Q: How does an antibody grip a site made largely of serine, threonine and asparagine, with several basic side chains and a few aromatic rings? The target is a bacterial Photosynthesis system II assembly factor Ycf48/Hcf136-like domain-containing protein.

Target sequence: MGQMINRGKEMIRISPKQPNKIEYSTNGGRSWNTRSSSSSYGDFSDLTENGKEILGTTSKGLYYSTNDGRSWNKRS

Starting antibody Fv: VH: QITLKESGPTLVKPTQTLTLTCTFSGFSDSDKGVQDSWIRQPPGKALEWLALINTLGDSSNNPSLKSRLTVTKDTSKNQVVLTMTNMDPVDTATYYCARELFGDFSDYWGQGTLVTVSS VL: DIQMTQSPSSLSTSVGDRVTITCRASQGYNGTLAWYQQKPGKAPKLLIYENGKLASGVASRFSGSGSGTDFTFTISSLQPEDVATYFCQQKTNDVYTFGQGTKLEIK

Computed backbone of the complex, before any changes:
């Protein structure tokens, strides 16, 4: 259920087809582009806004992004 | 010294299969990028995106070229390989590889290699 | 199936002039437009990304703007080294489409 968030003019989601992929849309979800895709992060199951950052729950732990999901770092 | 270098034949005959290799060097861990693309440009004409391959080895091809394209990746050699079947004189172009650090646009380009398709 | 149409296809103007090139998408697209400069015999170079952000090391005389289907690239004061062909590029459903290019020359 927390698979999508809004960030400014963008919708950002966990890809329904590839859960290690983060996608974005600027046209109200009519189409989606890949924002990031890496097995290094694991499979995402949740996205949550946390102030200026996005928190991502993955199969490898809790990650965060400060650049709208373009890259992710592990939270200890 | 970040470089991308395309290598392969410069002349192919119609119906032959083209294989091009892009070799990446000089990239640090912070410059690895999220995906690599092949783009071509017929002489004096617009750029045309051909295909990409991401860090997972998943590829995506330009639908206008159907199944003519295959892209593979050899991370141990820092190489990406394009294969394009059934070459025709209209496929004569300069072929570029490119790297997208963040996706959506190409931060680094190779110098390109001209491939001529002629009898 | 987004097509990008650039206007004009070629342009000849003087050093110091303001240059405007437009790019129009055939329909609303998923909104990351980039602009590239390509000098003769060279690979394209990224100038503008995300509709209007300057790439690292790009001169401030270059700018981009626009939204929806209409986008504008501007050189505020043309310099001799700006002679090149300029391309817009968009990405929708992970498919990239380039404009046909605008060849810029100096009178």

A: Such polar strands and loops offer many hydrogen bonds, but each must repay the cost of displacing water. All structures and binding outcomes here are computed predictions, not measurements. Numbering runs sequentially along each chain.

Q: Does VH N54H + VL K91N + VL N93D leave binding unchanged?

A: No, predicted binding goes up, and this mutant becomes the baseline. VH residue 54, which only grazed target Ser37, now packs against it and Thr34. VL Asp93 keeps a backbone hydrogen bond to target Asn33 and adds contacts with Ser31 and the Trp32 backbone, while VL residue 91 loses its bond to Asn33. The pose shifts: VH Asp104 leaves target Tyr24, and VH Asp31 reaches target Ser38 and Ser40. No single change can take the credit.

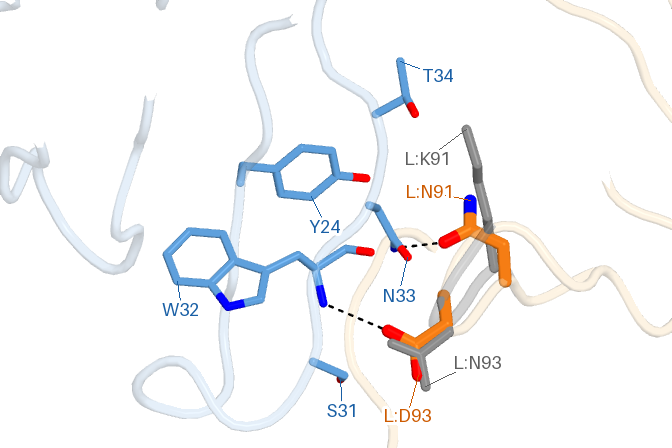
VL N93D + K91N near target Tyr24 and Ser31 to Thr34, with old side chains gray, new ones orange and target residues blue. Throughout, dashed lines are the polar contacts of just the one model drawn; a bond that most other predictions lack is treated as absent in the text.

Q: Does VH F102L + VL G31R + VL N91E make a better or a worse binder?

A: A far worse one, the prediction says. In the baseline, VH Phe102 lies across target Thr34 to Ser37, and the VL Gly31 backbone bonds to target Thr26. The mutant has no reliable pose, so the cause stays open.

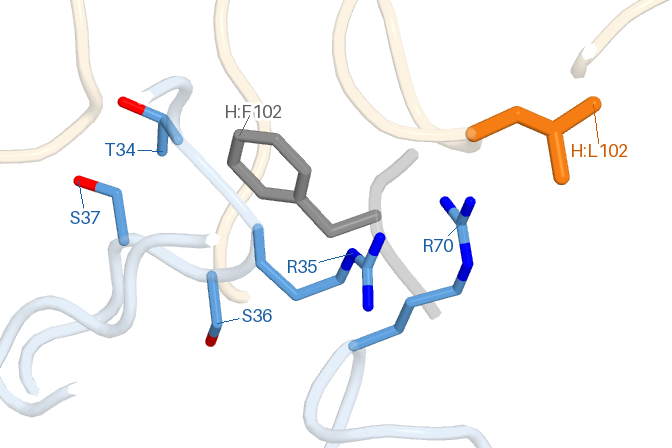
VH F102L laid onto the baseline pose, beside target Thr34 to Ser37.

Q: In what direction, if any, does VL N91D move binding?

A: Sharply downward in the prediction, with no trustworthy placement. VL Asn91 only brushes target Tyr24 and Asn33, so its contacts explain little. Aspartate is nearly the same shape, suggesting that negative charge is unwelcome here.

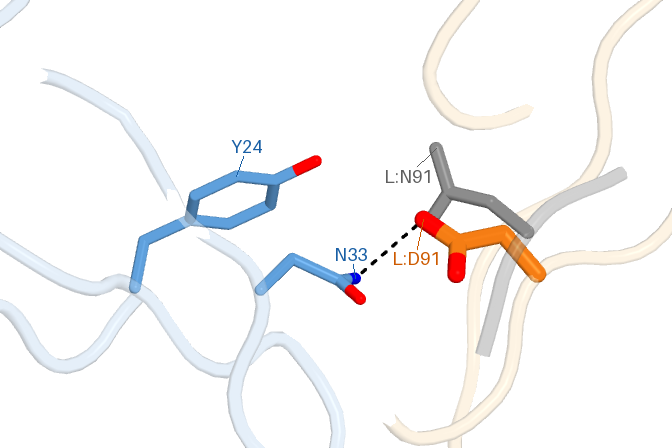
VL N91D beside target Tyr24 and Asn33.

Q: Does binding stay the same with VH D58N?

A: No, predicted binding falls steeply. VH Asp58 rests against target Gln18 and forms a salt bridge with Lys21. A neutral amide cannot keep that charge pairing, but without a dependable structure it is unclear whether this causes the fall.

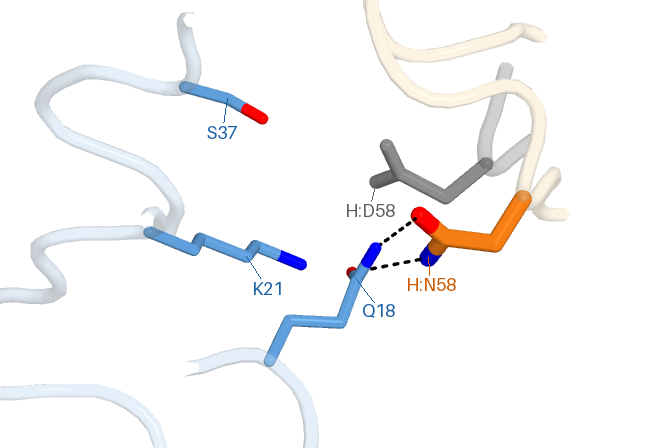
VH D58N near target Gln18, Lys21 and Ser37.

Q: Is the binder better or worse with VH D31H + D58Y + F102L?

A: Much worse, as modelled, and no pose is convincing. The changes affect three contacts at once: backbone bonds to target Ser38 and Ser40, the Lys21 salt bridge, and packing along Thr34 to Ser37. Their effects cannot be separated.

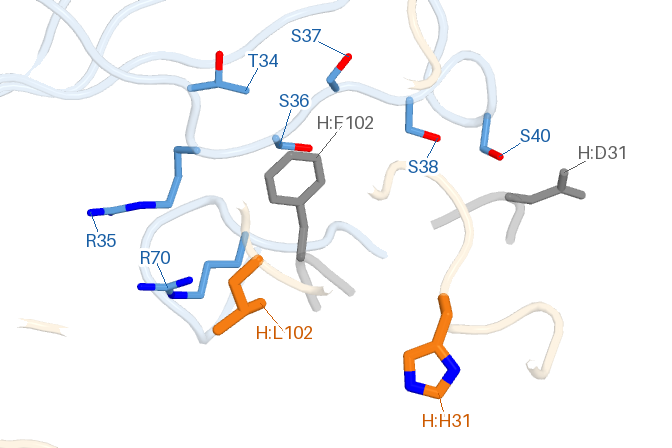
VH F102L + D31H laid onto the baseline pose, near target Thr34 to Ser38 and Ser40.

Q: Which way, if any, does VH H54F + VH D58H + VL N30I move binding?

A: Strongly upward in the prediction, giving a new baseline. VH Phe54 covers target Thr34 and Ser37 as histidine did, perhaps shedding water more cheaply. VH His58 stays against target Gln18 without the Lys21 salt bridge, so that pairing is dispensable here. VL residue 30 trades packing on target Asn27 for a backbone hydrogen bond to it, while VH Gly103 loses its backbone bond to target Asn67.

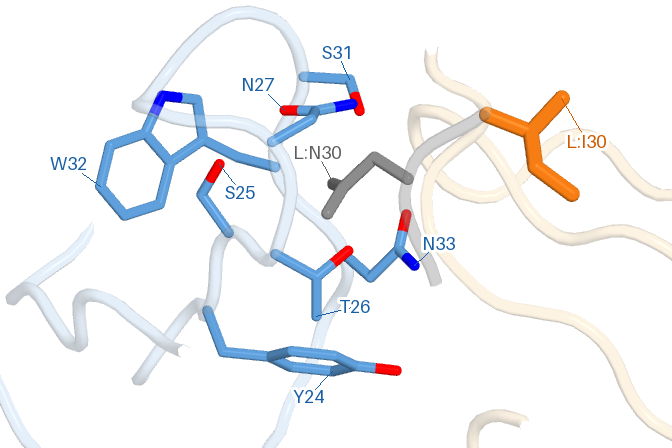
VL N30I near target Tyr24 to Asn27 and Ser31 to Asn33.

Q: Does the reversal VL I30N leave binding unchanged?

A: No, predicted binding drops greatly, and the placement becomes uncertain. VL Ile30 therefore matters in this baseline. Its bond to target Asn27 uses the backbone, which asparagine also has, so the side chain may act indirectly by positioning the loop.

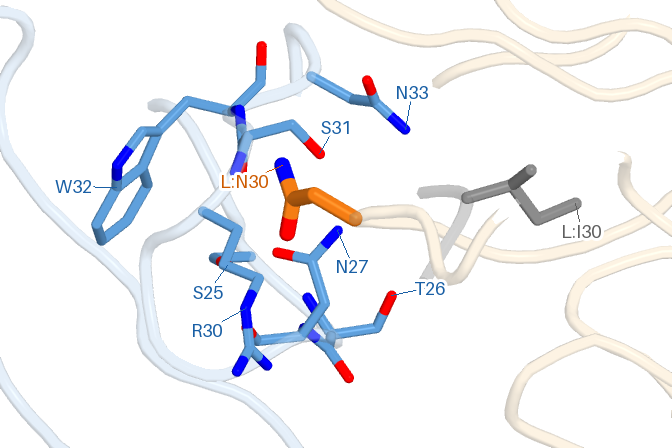
VL I30N laid onto the baseline pose, near target Thr26, Asn27 and Ser31.

Q: Does VH G103D give a better or a worse binder?

A: A better one by prediction, and it becomes the baseline. Glycine only skims the target loop carrying Asn67 and Ser71. Aspartate hydrogen-bonds to both, packs against Ser71 and restores the backbone bond to Asn67, plausibly because a short carboxylate suits these amide and hydroxyl donors. Elsewhere, VH His58 gains a hydrogen bond to target Gln18, while VH Phe105 loses its packing against target Arg70.

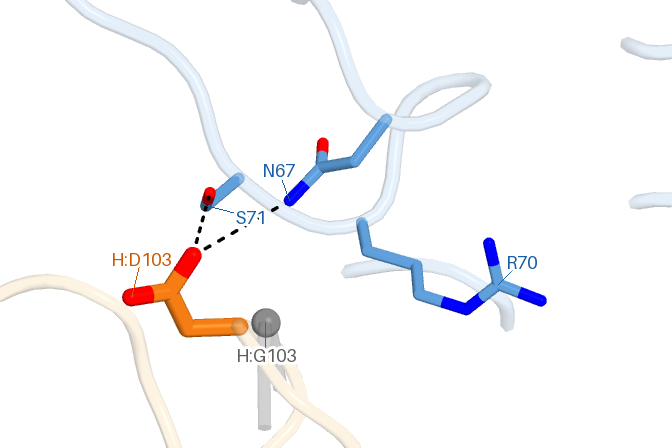
VH G103D beside target Asn67, Arg70 and Ser71.

Q: Where does binding go with VH K32W + VH F54L + VL Y29S?

A: Far downward, as computed, with no credible pose. In the baseline, VH Lys32 bonds to target Asn73 and the Trp72 backbone, VH Phe54 covers target Thr34 and Ser37, and VL Tyr29 leans on target Arg30. Losing the amine or either ring could be responsible.

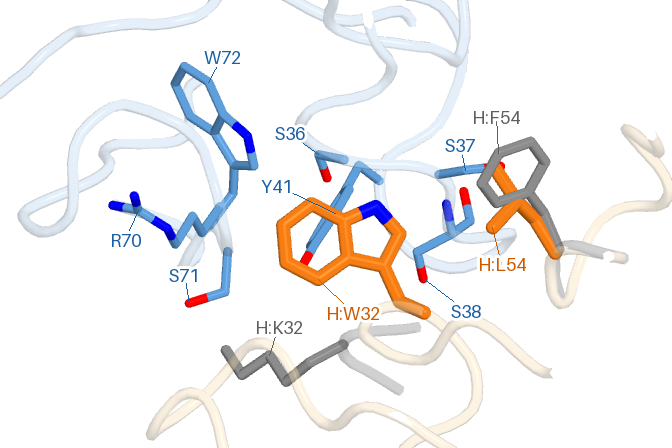
VH K32W + F54L laid onto the baseline pose, near target Ser37, Ser71 and Trp72.

Q: Is binding unchanged by VL N91Y?

A: No, it is predicted to fall a long way. In this baseline VL Asn91 sits against target Asn33 and bonds to it through its own backbone. The mutant cannot be placed reliably, but a bulky ring may disturb the surrounding fit.

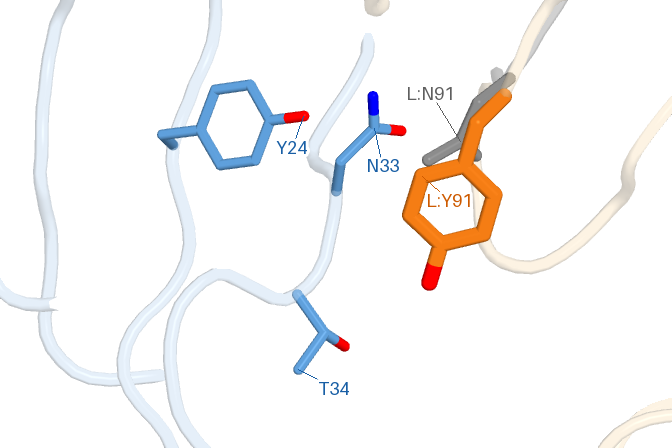
VL N91Y laid onto the baseline pose, beside target Tyr24, Asn33 and Thr34.

Q: Is VH L56F + VH D103R + VL T92S a better or a worse binder?

A: A much worse one in the prediction, lacking a settled pose. VH Leu56 nestles against target Asn20 and Ser37 to Ser39, where a ring may not fit. Arginine also replaces the carboxylate that bonds to target Asn67 and Ser71. VL Thr92 makes little contact to begin with.

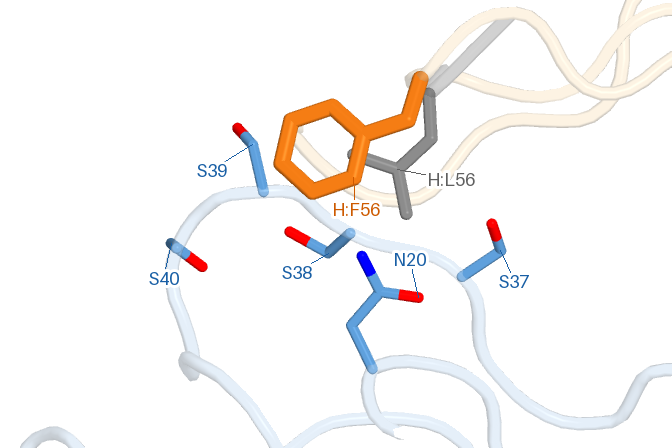
VH L56F laid onto the baseline pose, near target Asn20 and Ser37 to Ser40.

Q: In what direction, if any, does VH V34Q + VL E50W + VL K53W move binding?

A: Steeply downward, as modelled. The tryptophans remove two like-charge pairings, VL Glu50 with target Glu10 and VL Lys53 with target Arg70, but make only glancing contacts, and VH Gln34 finds no steady partner. Glu50's salt bridges to target Arg35 and Arg70 vanish, as do VH Lys32's contacts with target Ser71 and Trp72. Those losses probably outweigh the relief.

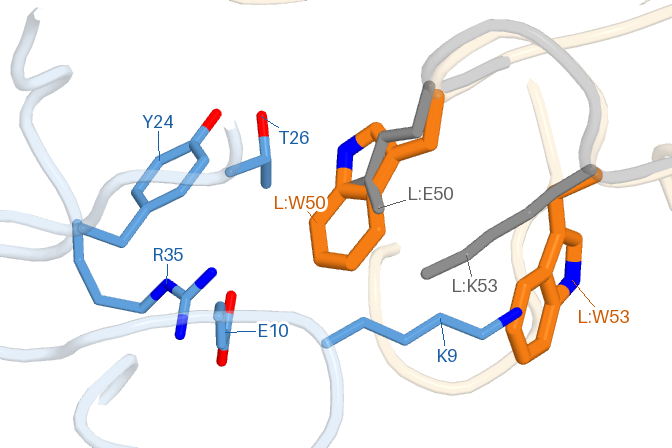
VL E50W + K53W near target Lys9, Glu10, Tyr24 and Arg35, with the baseline laid onto the new pose.

Q: Does VH K32R + VH D103W + VL N91S leave binding where it is?

A: No, predicted binding goes down. VH Arg32 bonds to target Tyr41 and Ser71 instead of Trp72 and Asn73. VH Trp103 keeps the backbone bond to target Asn67 but loses aspartate's side-chain bonds. VL Ser91 adds a hydrogen bond to target Asn33, yet the new contacts apparently do not repay the old.

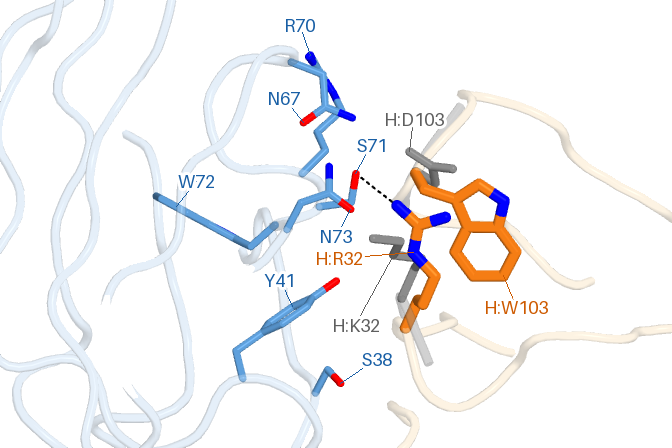
VH K32R + D103W near target Tyr41, Asn67 and Arg70 to Asn73.

Q: Does VH L56F + VH D103S + VL D94I make the binder better or worse?

A: Far worse by prediction, with no dependable structure. VL Asp94 hydrogen-bonds to both the backbone and side chain of target Thr34, which isoleucine's side chain cannot do. VH Leu56 and Asp103 are replaced too, so the cause is unresolved.

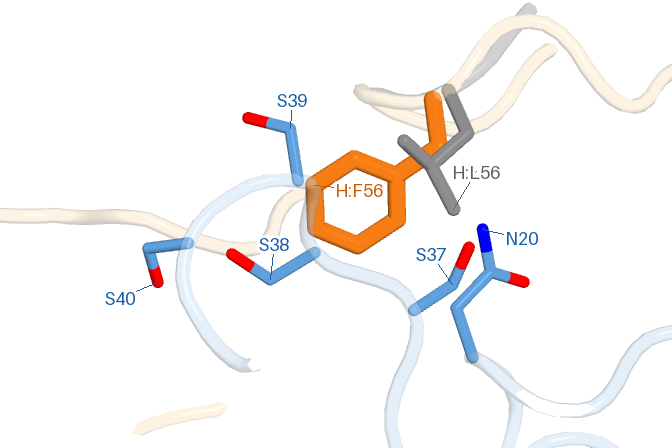
VH L56F overlaid on the baseline pose, beside target Asn20 and Ser37 to Ser40.

Q: Which way, if any, does VH F105W + VL Y49A + VL N91Y shift binding?

A: Far downward, as computed. VL Tyr91 keeps the contacts with target Asn33, and the other two positions hardly reach target Arg70 in the baseline, so local contacts explain little. The pose shifts, however, and VH Asp31 loses its hold on target Ser38 and Ser40, which may contribute.

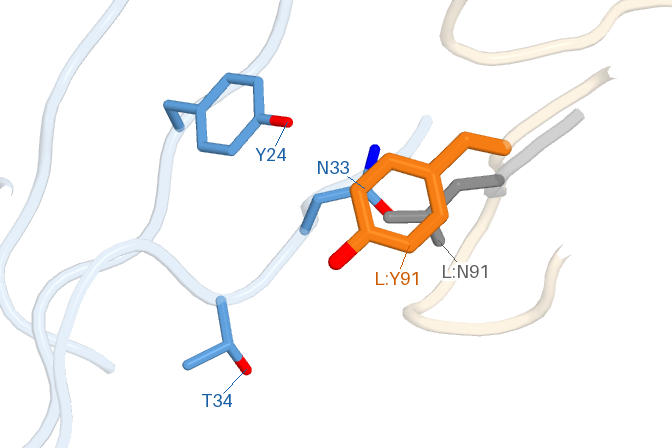
VL N91Y beside target Tyr24, Asn33 and Thr34.

Q: Does binding hold steady with VH D31Y + VL Y29N + VL T92Q?

A: No, expected binding drops heavily, and no pose is reliable. Tyrosine might displace the VH residue 31 backbone from target Ser38 and Ser40, and VL Asn29 lacks the ring that meets target Arg30. Neither effect is isolated.

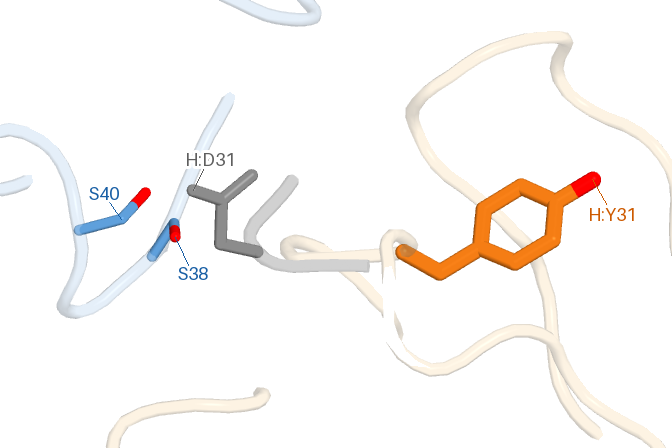
VH D31Y laid onto the baseline pose, near target Ser38 and Ser40.

Q: Which design ranks highest overall?

A: The one carrying VH N54F + D58H + G103D and VL N30I + K91N + N93D. It is predicted to bind far better than the start, with a confidently modelled interface.

Its sequence: VH: QITLKESGPTLVKPTQTLTLTCTFSGFSDSDKGVQDSWIRQPPGKALEWLALIFTLGHSSNNPSLKSRLTVTKDTSKNQVVLTMTNMDPVDTATYYCARELFDDFSDYWGQGTLVTVSS VL: DIQMTQSPSSLSTSVGDRVTITCRASQGYIGTLAWYQQKPGKAPKLLIYENGKLASGVASRFSGSGSGTDFTFTISSLQPEDVATYFCQQNTDDVYTFGQGTKLEIK

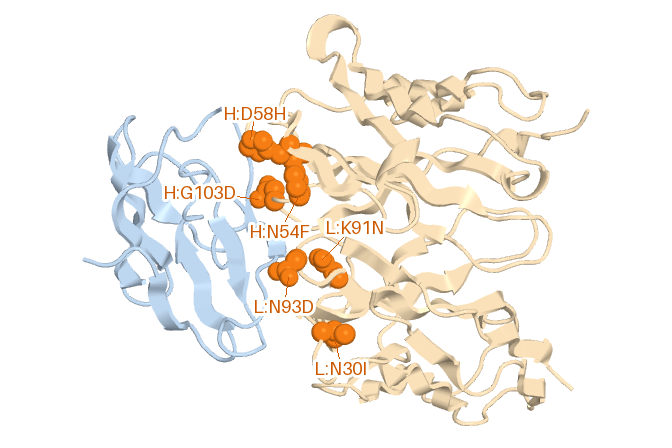
The whole final complex, with the target pale blue, the binder pale orange and side chains that differ from the start as orange spheres.

Q: What does this target want from a binder?

A: The predictions favor short hydrogen-bonding side chains supported by nonpolar ones. Single changes make the clearest case for VH Asp103 at target Asn67 and Ser71, VL Ile30 near target Asn27, and compact, neutral VL Asn91 at target Asn33.

Contacts and combined changes suggest keeping VH Phe54, Leu56 and Phe102 over target Thr34 to Ser39, and VL Tyr29 against target Arg30. Around them, VH Asp31, Lys32 and His58 and VL Asp93 and Asp94 supply hydrogen bonds, while VL Glu50 pairs with target Arg35 and Arg70.

The predictions disfavor an acid or tyrosine at VL 91 and, in the backgrounds tried, asparagine at VL 30 or VH 58. More tentatively, they argue against trading the charged contact residues for bulky aromatics.